The binder covers a patch of the Metallosphaera mechanosensitive ion channel protein MscS where a helix, several strands and their loops present a mixture of hydrophobic and charged side chains.

Target sequence: MFEVLLGVQTDPQRIRDIFKDMVNVLEGICSPVRIGASFLCSPSPSSLITVYLAEQEMRPMYLAFRIKSKDSQDIVNFSEKINLKLKDYGVHPTLINSDSTSL

Starting antibody Fv: VH: QVQLQQSGPRLVRPSQTLSLTCAISGDSVSSEIAIWSWIRQSPSRGLEWLGRTLYDSRWINEYAVSVKSRITVNPDTSRNQFTLQLNSVTPEDTALYYCARDDLQTSGGGLAYWGQGTLVTVSS VL: QSALTQPASVSGSPGQSITISCTGTSSDIGDYDGVTWYQQHPDKAPKVLLYYVSKRESGVSSRFSGSKSGNTASLTISGLQAEDQADYHCSSSSEEDGVVFGGGTKLTVL

The two are predicted to dock like this:
Amino acid sequence: MFEVLLGVQTDPQRIRDIFKDMVNVLEGICSPVRIGASFLCSPSPSSLITVYLAEQEMRPMYLAFRIKSKDSQDIVNFSEKINLKLKDYGVHPTLINSDSTSL
Amino acid sequence: QVQLQQSGPRLVRPSQTLSLTCAISGDSVSSEIAIWSWIRQSPSRGLEWLGRTLYDSRWINEYAVSVKSRITVNPDTSRNQFTLQLNSVTPEDTALYYCARDDLQTSGGGLAYWGQGTLVTVSS
Amino acid sequence: QSALTQPASVSGSPGQSITISCTGTSSDIGDYDGVTWYQQHPDKAPKVLLYYVSKRESGVSSRFSGSKSGNTASLTISGLQAEDQADYHCSSSSEEDGVVFGGGTKLTVL
Repeated sequence: MFEVLLGVQTDPQRIRDIFKDMVNVLEGICSPVRIGASFLCSPSPSSLITVYLAEQEMRPMYLAFRIKSKDSQDIVNFSEKINLKLKDYGVHPTLINSDSTSL
Repeated sequence: QVQLQQSGPRLVRPSQTLSLTCAISGDSVSSEIAIWSWIRQSPSRGLEWLGRTLYDSRWINEYAVSVKSRITVNPDTSRNQFTLQLNSVTPEDTALYYCARDDLQTSGGGLAYWGQGTLVTVSS
Repeated sequence: QSALTQPASVSGSPGQSITISCTGTSSDIGDYDGVTWYQQHPDKAPKVLLYYVSKRESGVSSRFSGSKSGNTASLTISGLQAEDQADYHCSSSSEEDGVVFGGGTKLTVL
């Protein structure tokens, strides 16, 4: 199972606004389902995308996209698609070291 | 083909705990694309989602606000099943209870597989 | 009171088309495409007809179609047949309440 964590850091209100618009952010990629404080969807048979707001006392708030797949090419493909969609929102995701707990 | 088989008591006294089991065949309860839910149906309230569990590196649960203080949904990987516990029941918990499976890949949050249903009466 | 509003009943004659509405809010219907339609015959569990507003479940007739406009999702059944007589439920997701259902619609085929 391959995994990458992408993060978007900008003004906290901007991050919350993008998070609320996740159906549109993921348009053409997958159909997100609301589960608790997260959005989840499977864009392919071997892949899962999880989207959540990451808040910690010692780190700036960021919008997190966790991409898991049995196929490493899926990690590349879906990361690129997400990056392109976020460009329409004037933001750019960066790789995040996944040593912090999610959800 | 996925199949869900329910078991549990049909009569429960007020203030007791309602416990139901959903046994899974044709899939794993720890499938990373599956969501396992409990739903109930009554003439007065129609279909009512109660809660769900899923596996994404760890077990994640979500419960309906109306029962959140009284409900637990537990997966059991060794028996390939998941259970509902609803504490402190009242006659308003009388309903036909279903377990169901959603698929994050194909159903977009739709419950494609349902158990056979268990009519539970809460009465003195 | 159901979170999503459906008509209590609708009726139609064989061969006609009917539409069942499901109205919610911007957060559960308007801005979210996770709308699912279920058919339920007496003494049976609900069966998925459509998911994500308009996508048909495998094995579901093309007579069933779905759409959404504003805060209202719609199920259309064309070419009504006697076996279409059943209860129909819509569902979506609410940010605060998780999965939410409509009150259900009884379809009578005349």

Binder residues are marked HC (heavy chain) or LC (light chain) and numbered sequentially along each chain; unmarked residues belong to the target. All structures and outcomes are computed predictions, not measurements. Each mutant is compared with the parent sequence, the best design up to that point.

The first mutant combines LC D33N and LC K55R, where the aspartate rests against Val23 and the lysine grazes Ser31. It is predicted to outperform the parent sequence, and both substitutions are kept. LC Asn33 only brushes Asn24, and LC Arg55 Val23 and Glu27, but LC Asp31 gains a salt bridge to Lys20 while HC Glu32 loses one to Lys68. The benefit may be indirect and cannot be assigned to either substitution.

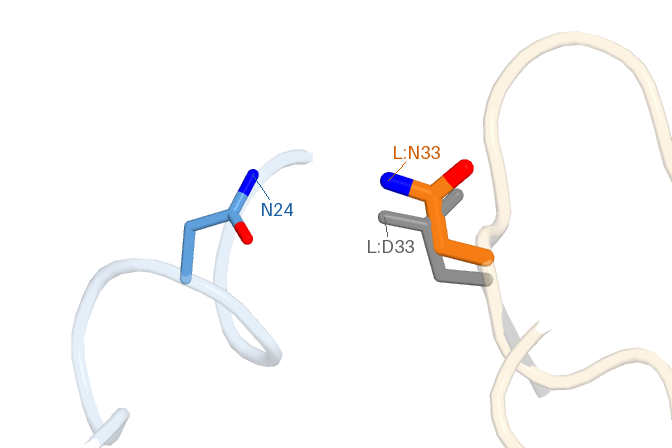
LC D33N near Asn24, with the old binder overlaid on the new pose, the old side chain gray, the new orange and the target blue. Dashes in these pictures mark polar contacts in a single prediction; some don't hold up in repeat predictions, and the text doesn't count them.

HC R52K replaces an arginine that hydrogen-bonds to the Arg34 backbone and lies against Ile35. With lysine swapped in, the modelled binder ends up weaker. Only glancing contacts with both remain, suggesting that lysine lacks the reach and bonding geometry of the guanidinium group.

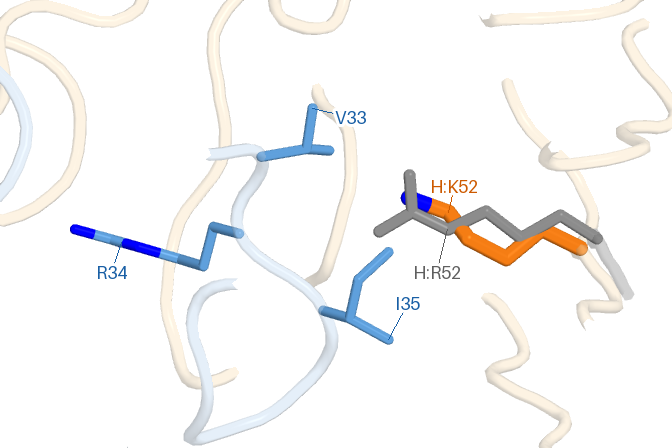
HC R52K beside Val33, Arg34 and Ile35.

HC S57R and HC G109A alter a serine hydrogen-bonded to Lys68 and a glycine grazing Val33. Predicted affinity falls sharply. HC Arg57 sits close to Arg66 and Lys68, while the alanine still only grazes Val33, making charge repulsion the likelier cause.

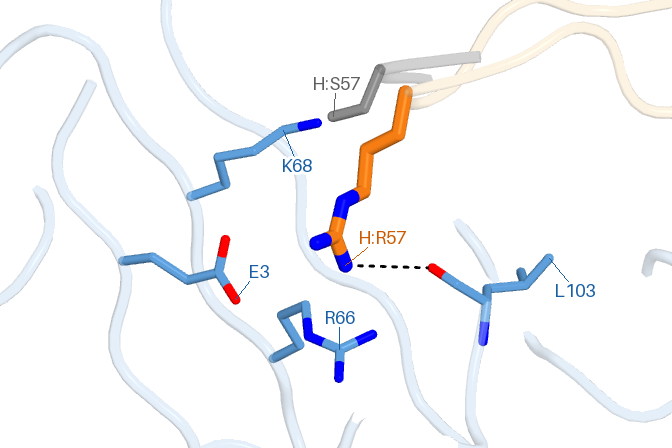
HC S57R near Arg66 and Lys68.

HC I33A and LC Y52W replace an isoleucine touching Ser42 and a tyrosine that contacts Val23, Ser31 and Pro32, hydrogen-bonding to the latter two backbones. Computed binding persists essentially unchanged, so the parent sequence stays. Tryptophan keeps the packing without those bonds, and alanine scarcely reaches Ser42. A new backbone hydrogen bond from HC Gly108 to Ser31 may compensate.

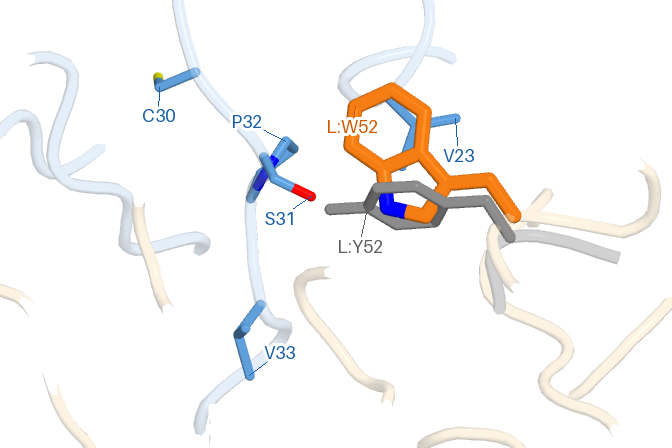
LC Y52W with Val23, Ser31 and Pro32.

LC G34E adds a side chain where glycine makes no consistent contact. The predicted interaction benefits, and the substitution joins the parent sequence. The glutamate lies against Arg34 and Phe39 and forms a salt bridge with Arg34, which also gains a hydrogen bond from LC Tyr32. Filling this space with a complementary charge plausibly outweighs packing lost at Ser42 and Ala37.

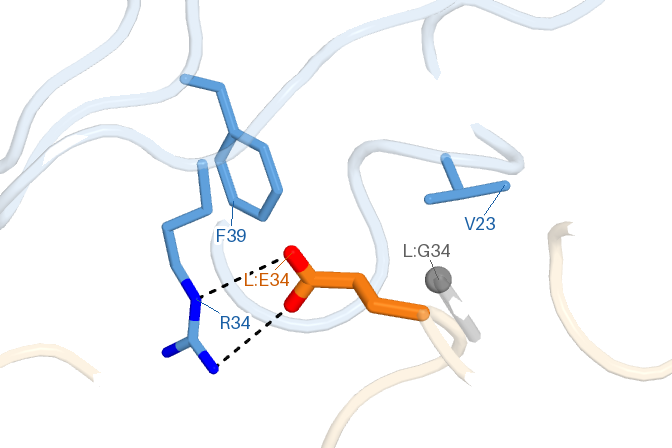
LC G34E with Val23, Arg34 and Phe39.

HC Q105F exchanges a glutamine resting on Ser42. The mutant is predicted to perform like the parent sequence and is not retained. The ring extends along the loop from Ser42 to Pro45, but covering it apparently adds little.

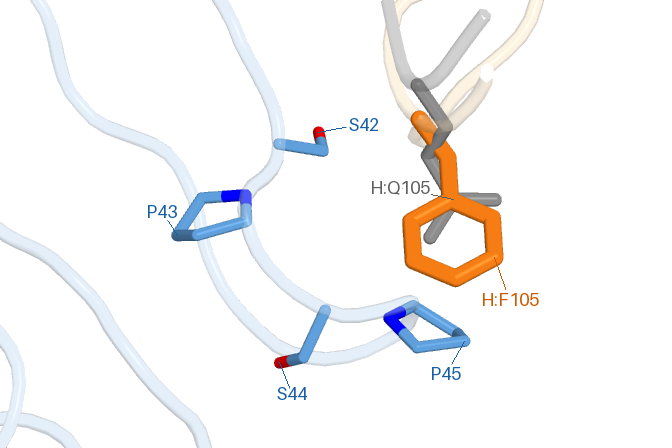
HC Q105F beside Ser42 to Pro45.

HC Q105F is next paired with HC S57D, changing the residues that meet Ser42 and Lys68, respectively. The binder ends up with much the same expected affinity, and neither is kept. The ring again covers the loop, while aspartate trades serine's hydrogen bond for a salt bridge, perhaps of similar worth.

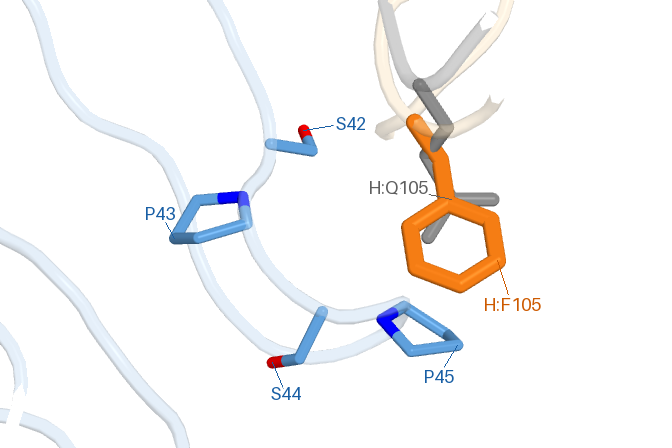
HC Q105F in the double mutant, with Ser42 to Pro45.

HC D56K reverses a charge that pairs with Lys68 beside Leu48, and LC Y32G removes a ring that contacts Lys20, Arg34 and Phe39. Affinity is expected to decrease greatly. The lysine retains Leu48 but loses the salt bridge, and the glycine makes no stable contact. Arg34 also loses its bonds to LC Glu34 and LC Ser93, suggesting that the tyrosine organises its neighbours, although either substitution could be costly.

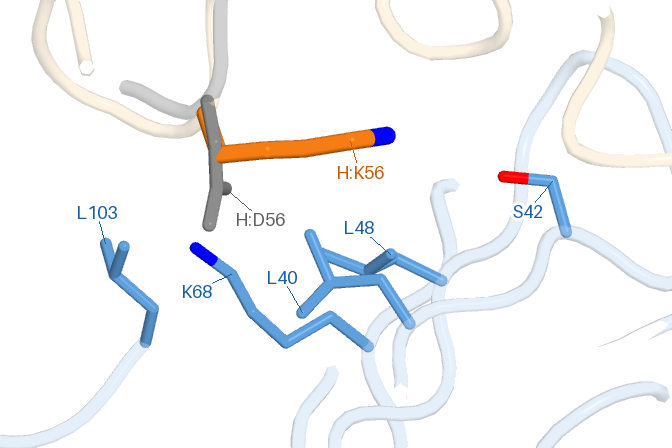
HC D56K with Leu40, Leu48 and Lys68.

HC S57D alone replaces the serine hydrogen-bonded to Lys68. Relative to the parent sequence, modelled binding is about unchanged, and serine stays. The salt bridge forms again, its benefit possibly offset by the cost of desolvating a carboxylate.

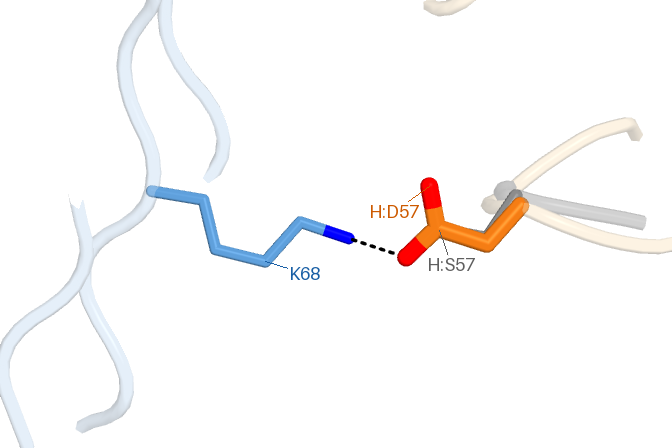
HC S57D beside Lys68.

HC L54D substitutes a leucine packed against Ile35. The predicted interaction suffers. Aspartate leaves Ile35 and merely skims Leu40, and HC Ser57 loses its bond to Lys68. A short, charged side chain probably suits this hydrophobic patch poorly.

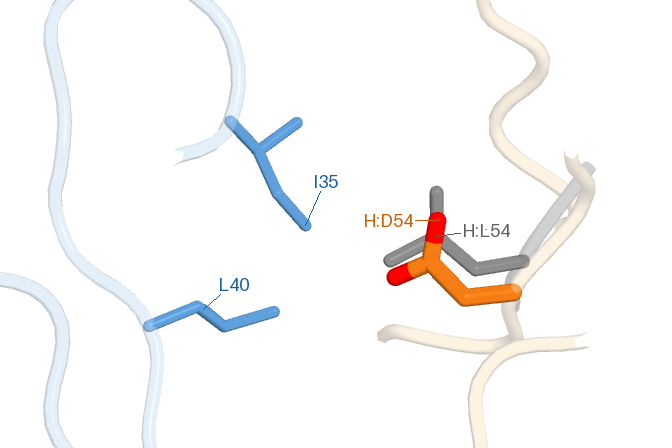
HC L54D with Ile35 and Leu40.

LC Y32E and LC E34F alter two residues that engage Arg34 and Phe39, the tyrosine also touching Lys20. The mutant is computed to underperform the parent sequence by a wide margin. LC Glu32 retains only Lys20, and LC Phe34 meets Val23 and Phe39. Neither holds Arg34, and the LC Asp31 salt bridge and LC Ser93 hydrogen bond disappear, so the placement of ring and acid seems to matter.

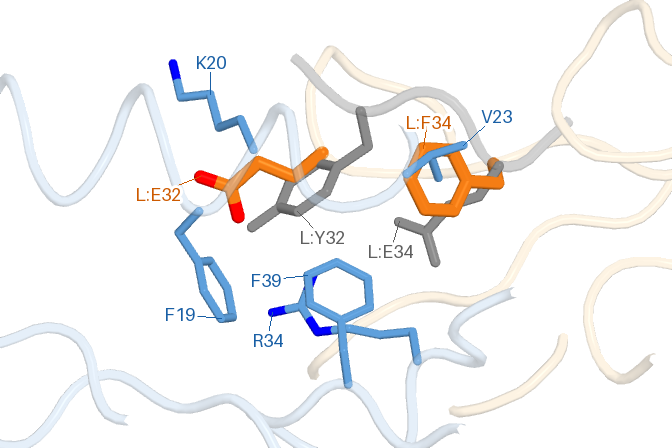
LC Y32E and LC E34F with Lys20, Val23, Arg34 and Phe39.

LC S27G and LC Y32L replace a serine grazing Arg34 and the tyrosine spanning Lys20, Arg34 and Phe39. With these swapped in, the binder is predicted to be far weaker. Glycine loses contact, leucine hardly reaches Lys20 or Arg34, and Arg34 again loses its bonds to LC Glu34 and LC Ser93. Hydrophobic bulk apparently cannot replace the ring and hydroxyl, though the glycine may contribute.

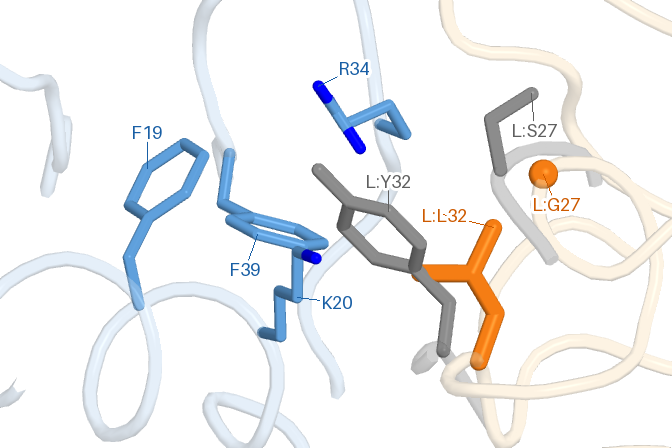
LC Y32L and LC S27G with Lys20, Arg34 and Phe39.

HC Q105W and LC R55Y change the glutamine on Ser42 and an arginine lightly touching Val23, Asn24 and Glu27. Predicted affinity decreases. Yet tryptophan covers Ser42, Ser44 and Pro45, tyrosine hydrogen-bonds to Glu27, and HC Asp56 gains a salt bridge to Arg66. These contacts do not explain the decline.

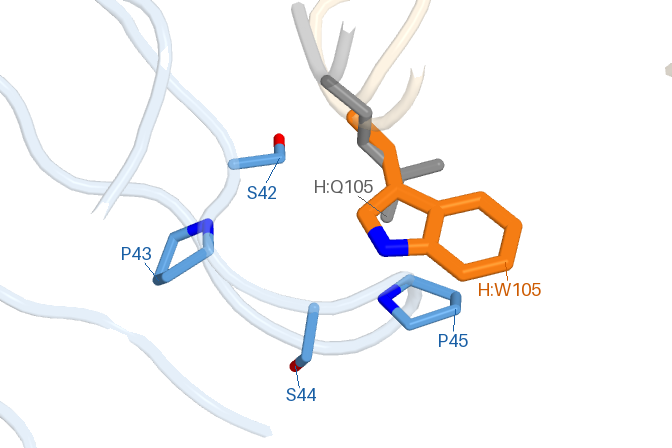
HC Q105W beside Ser42 to Pro45.

LC Y52W, now alone, replaces the tyrosine lying against Val23 and Ser31 and bonding to the Ser31 and Pro32 backbones. Computed binding deteriorates. Tryptophan contacts all three without those bonds, and HC contacts with Ile35 and Gly36 are lost. The hydroxyl probably matters, although its loss is tolerated alongside HC I33A in the earlier parent sequence.

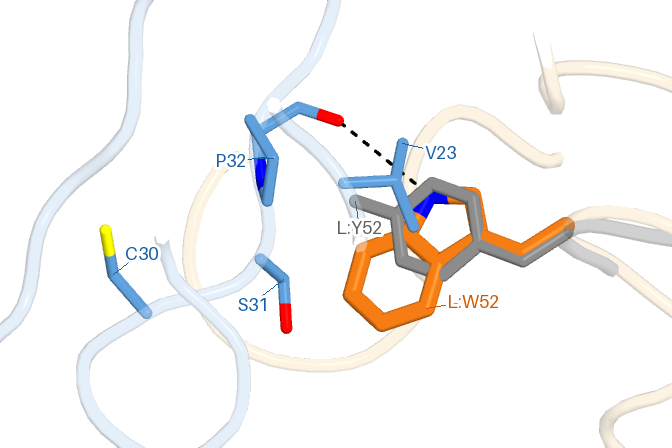
LC Y52W with Val23 and Cys30 to Pro32.

HC I33N and HC L54F alter an isoleucine grazing Ser42 and the leucine on Ile35. The modelled interaction is largely unaffected, and neither is adopted. Asparagine remains peripheral, phenylalanine contacts Ile35 and Leu40, and HC Leu104 and HC Gln105 gain backbone bonds to Ser31. The ring seems to do the same hydrophobic job as leucine.

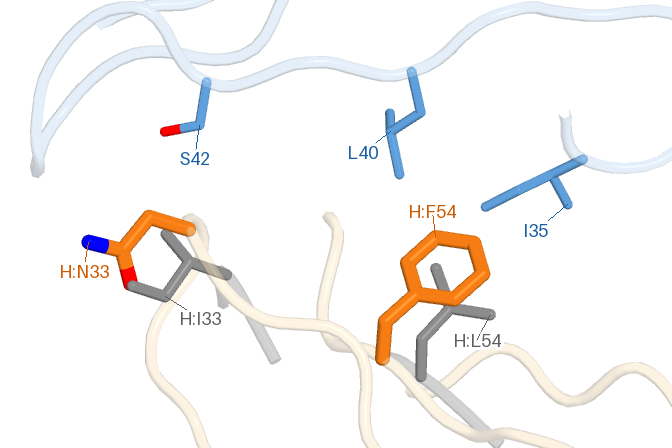
HC L54F and HC I33N with Ile35, Leu40 and Ser42.

HC L54Y and HC G109A change that leucine on Ile35 and the glycine near Val33. The mutant is predicted to perform like the parent sequence, which stands. Tyrosine covers Ile35 and Leu40, and alanine makes no lasting contact. New backbone bonds to Ser31 may balance bonds lost to Gly36 and Arg34. Tolerance of the alanine here further implicates HC S57R in their earlier pairing.

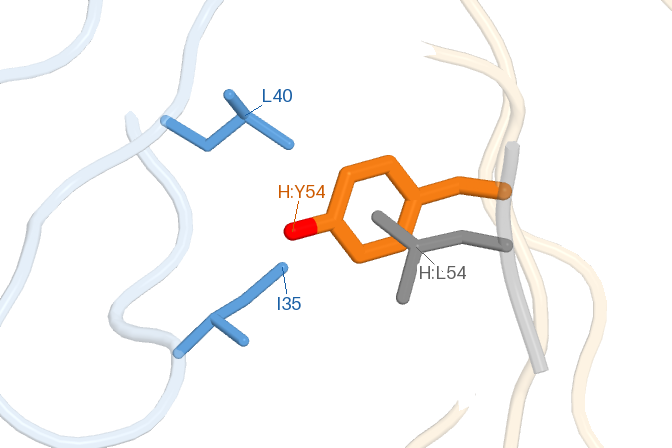
HC L54Y with Ile35 and Leu40.

The best design carries LC D33N, LC G34E and LC K55R. Its interface is confidently modelled, and it is predicted to bind far better than the starting Fv.

Final sequence: VH: QVQLQQSGPRLVRPSQTLSLTCAISGDSVSSEIAIWSWIRQSPSRGLEWLGRTLYDSRWINEYAVSVKSRITVNPDTSRNQFTLQLNSVTPEDTALYYCARDDLQTSGGGLAYWGQGTLVTVSS VL: QSALTQPASVSGSPGQSITISCTGTSSDIGDYNEVTWYQQHPDKAPKVLLYYVSRRESGVSSRFSGSKSGNTASLTISGLQAEDQADYHCSSSSEEDGVVFGGGTKLTVL

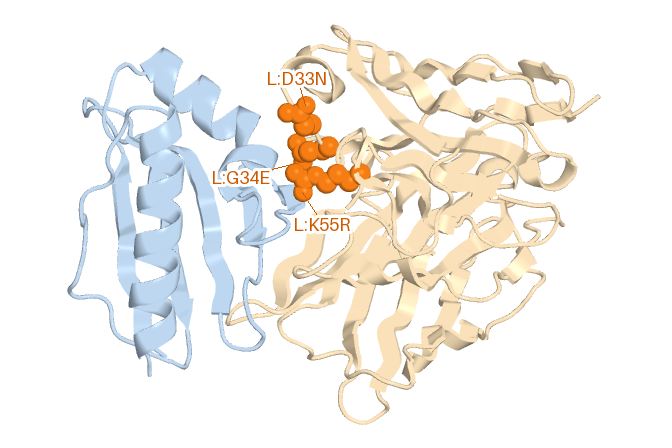
The final complex, with the target pale blue, the binder pale orange and the substituted side chains as orange spheres.

The predictions favor a binder that surrounds Arg34, with a ring and hydroxyl from LC Tyr32, a carboxylate from LC Glu34, and hydrogen bonds from LC Ser93 and HC Arg52. Acidic LC Asp31 and HC Asp56 complement Lys20 and Lys68, while LC Tyr52 bonds to the Ser31 and Pro32 backbones. HC Leu104 covers Val33, Leu40 and Cys41, and Ile35 suits leucine or an aromatic ring at HC position 54. Serine or aspartate serves at HC position 57.

The predictions argue against positive charge facing Arg66 and Lys68, an acid against Ile35, lysine in place of HC Arg52, and loss of LC Tyr32, although the first and last are seen only in double mutants. Aromatic rings at HC position 105 add contact without a predicted gain.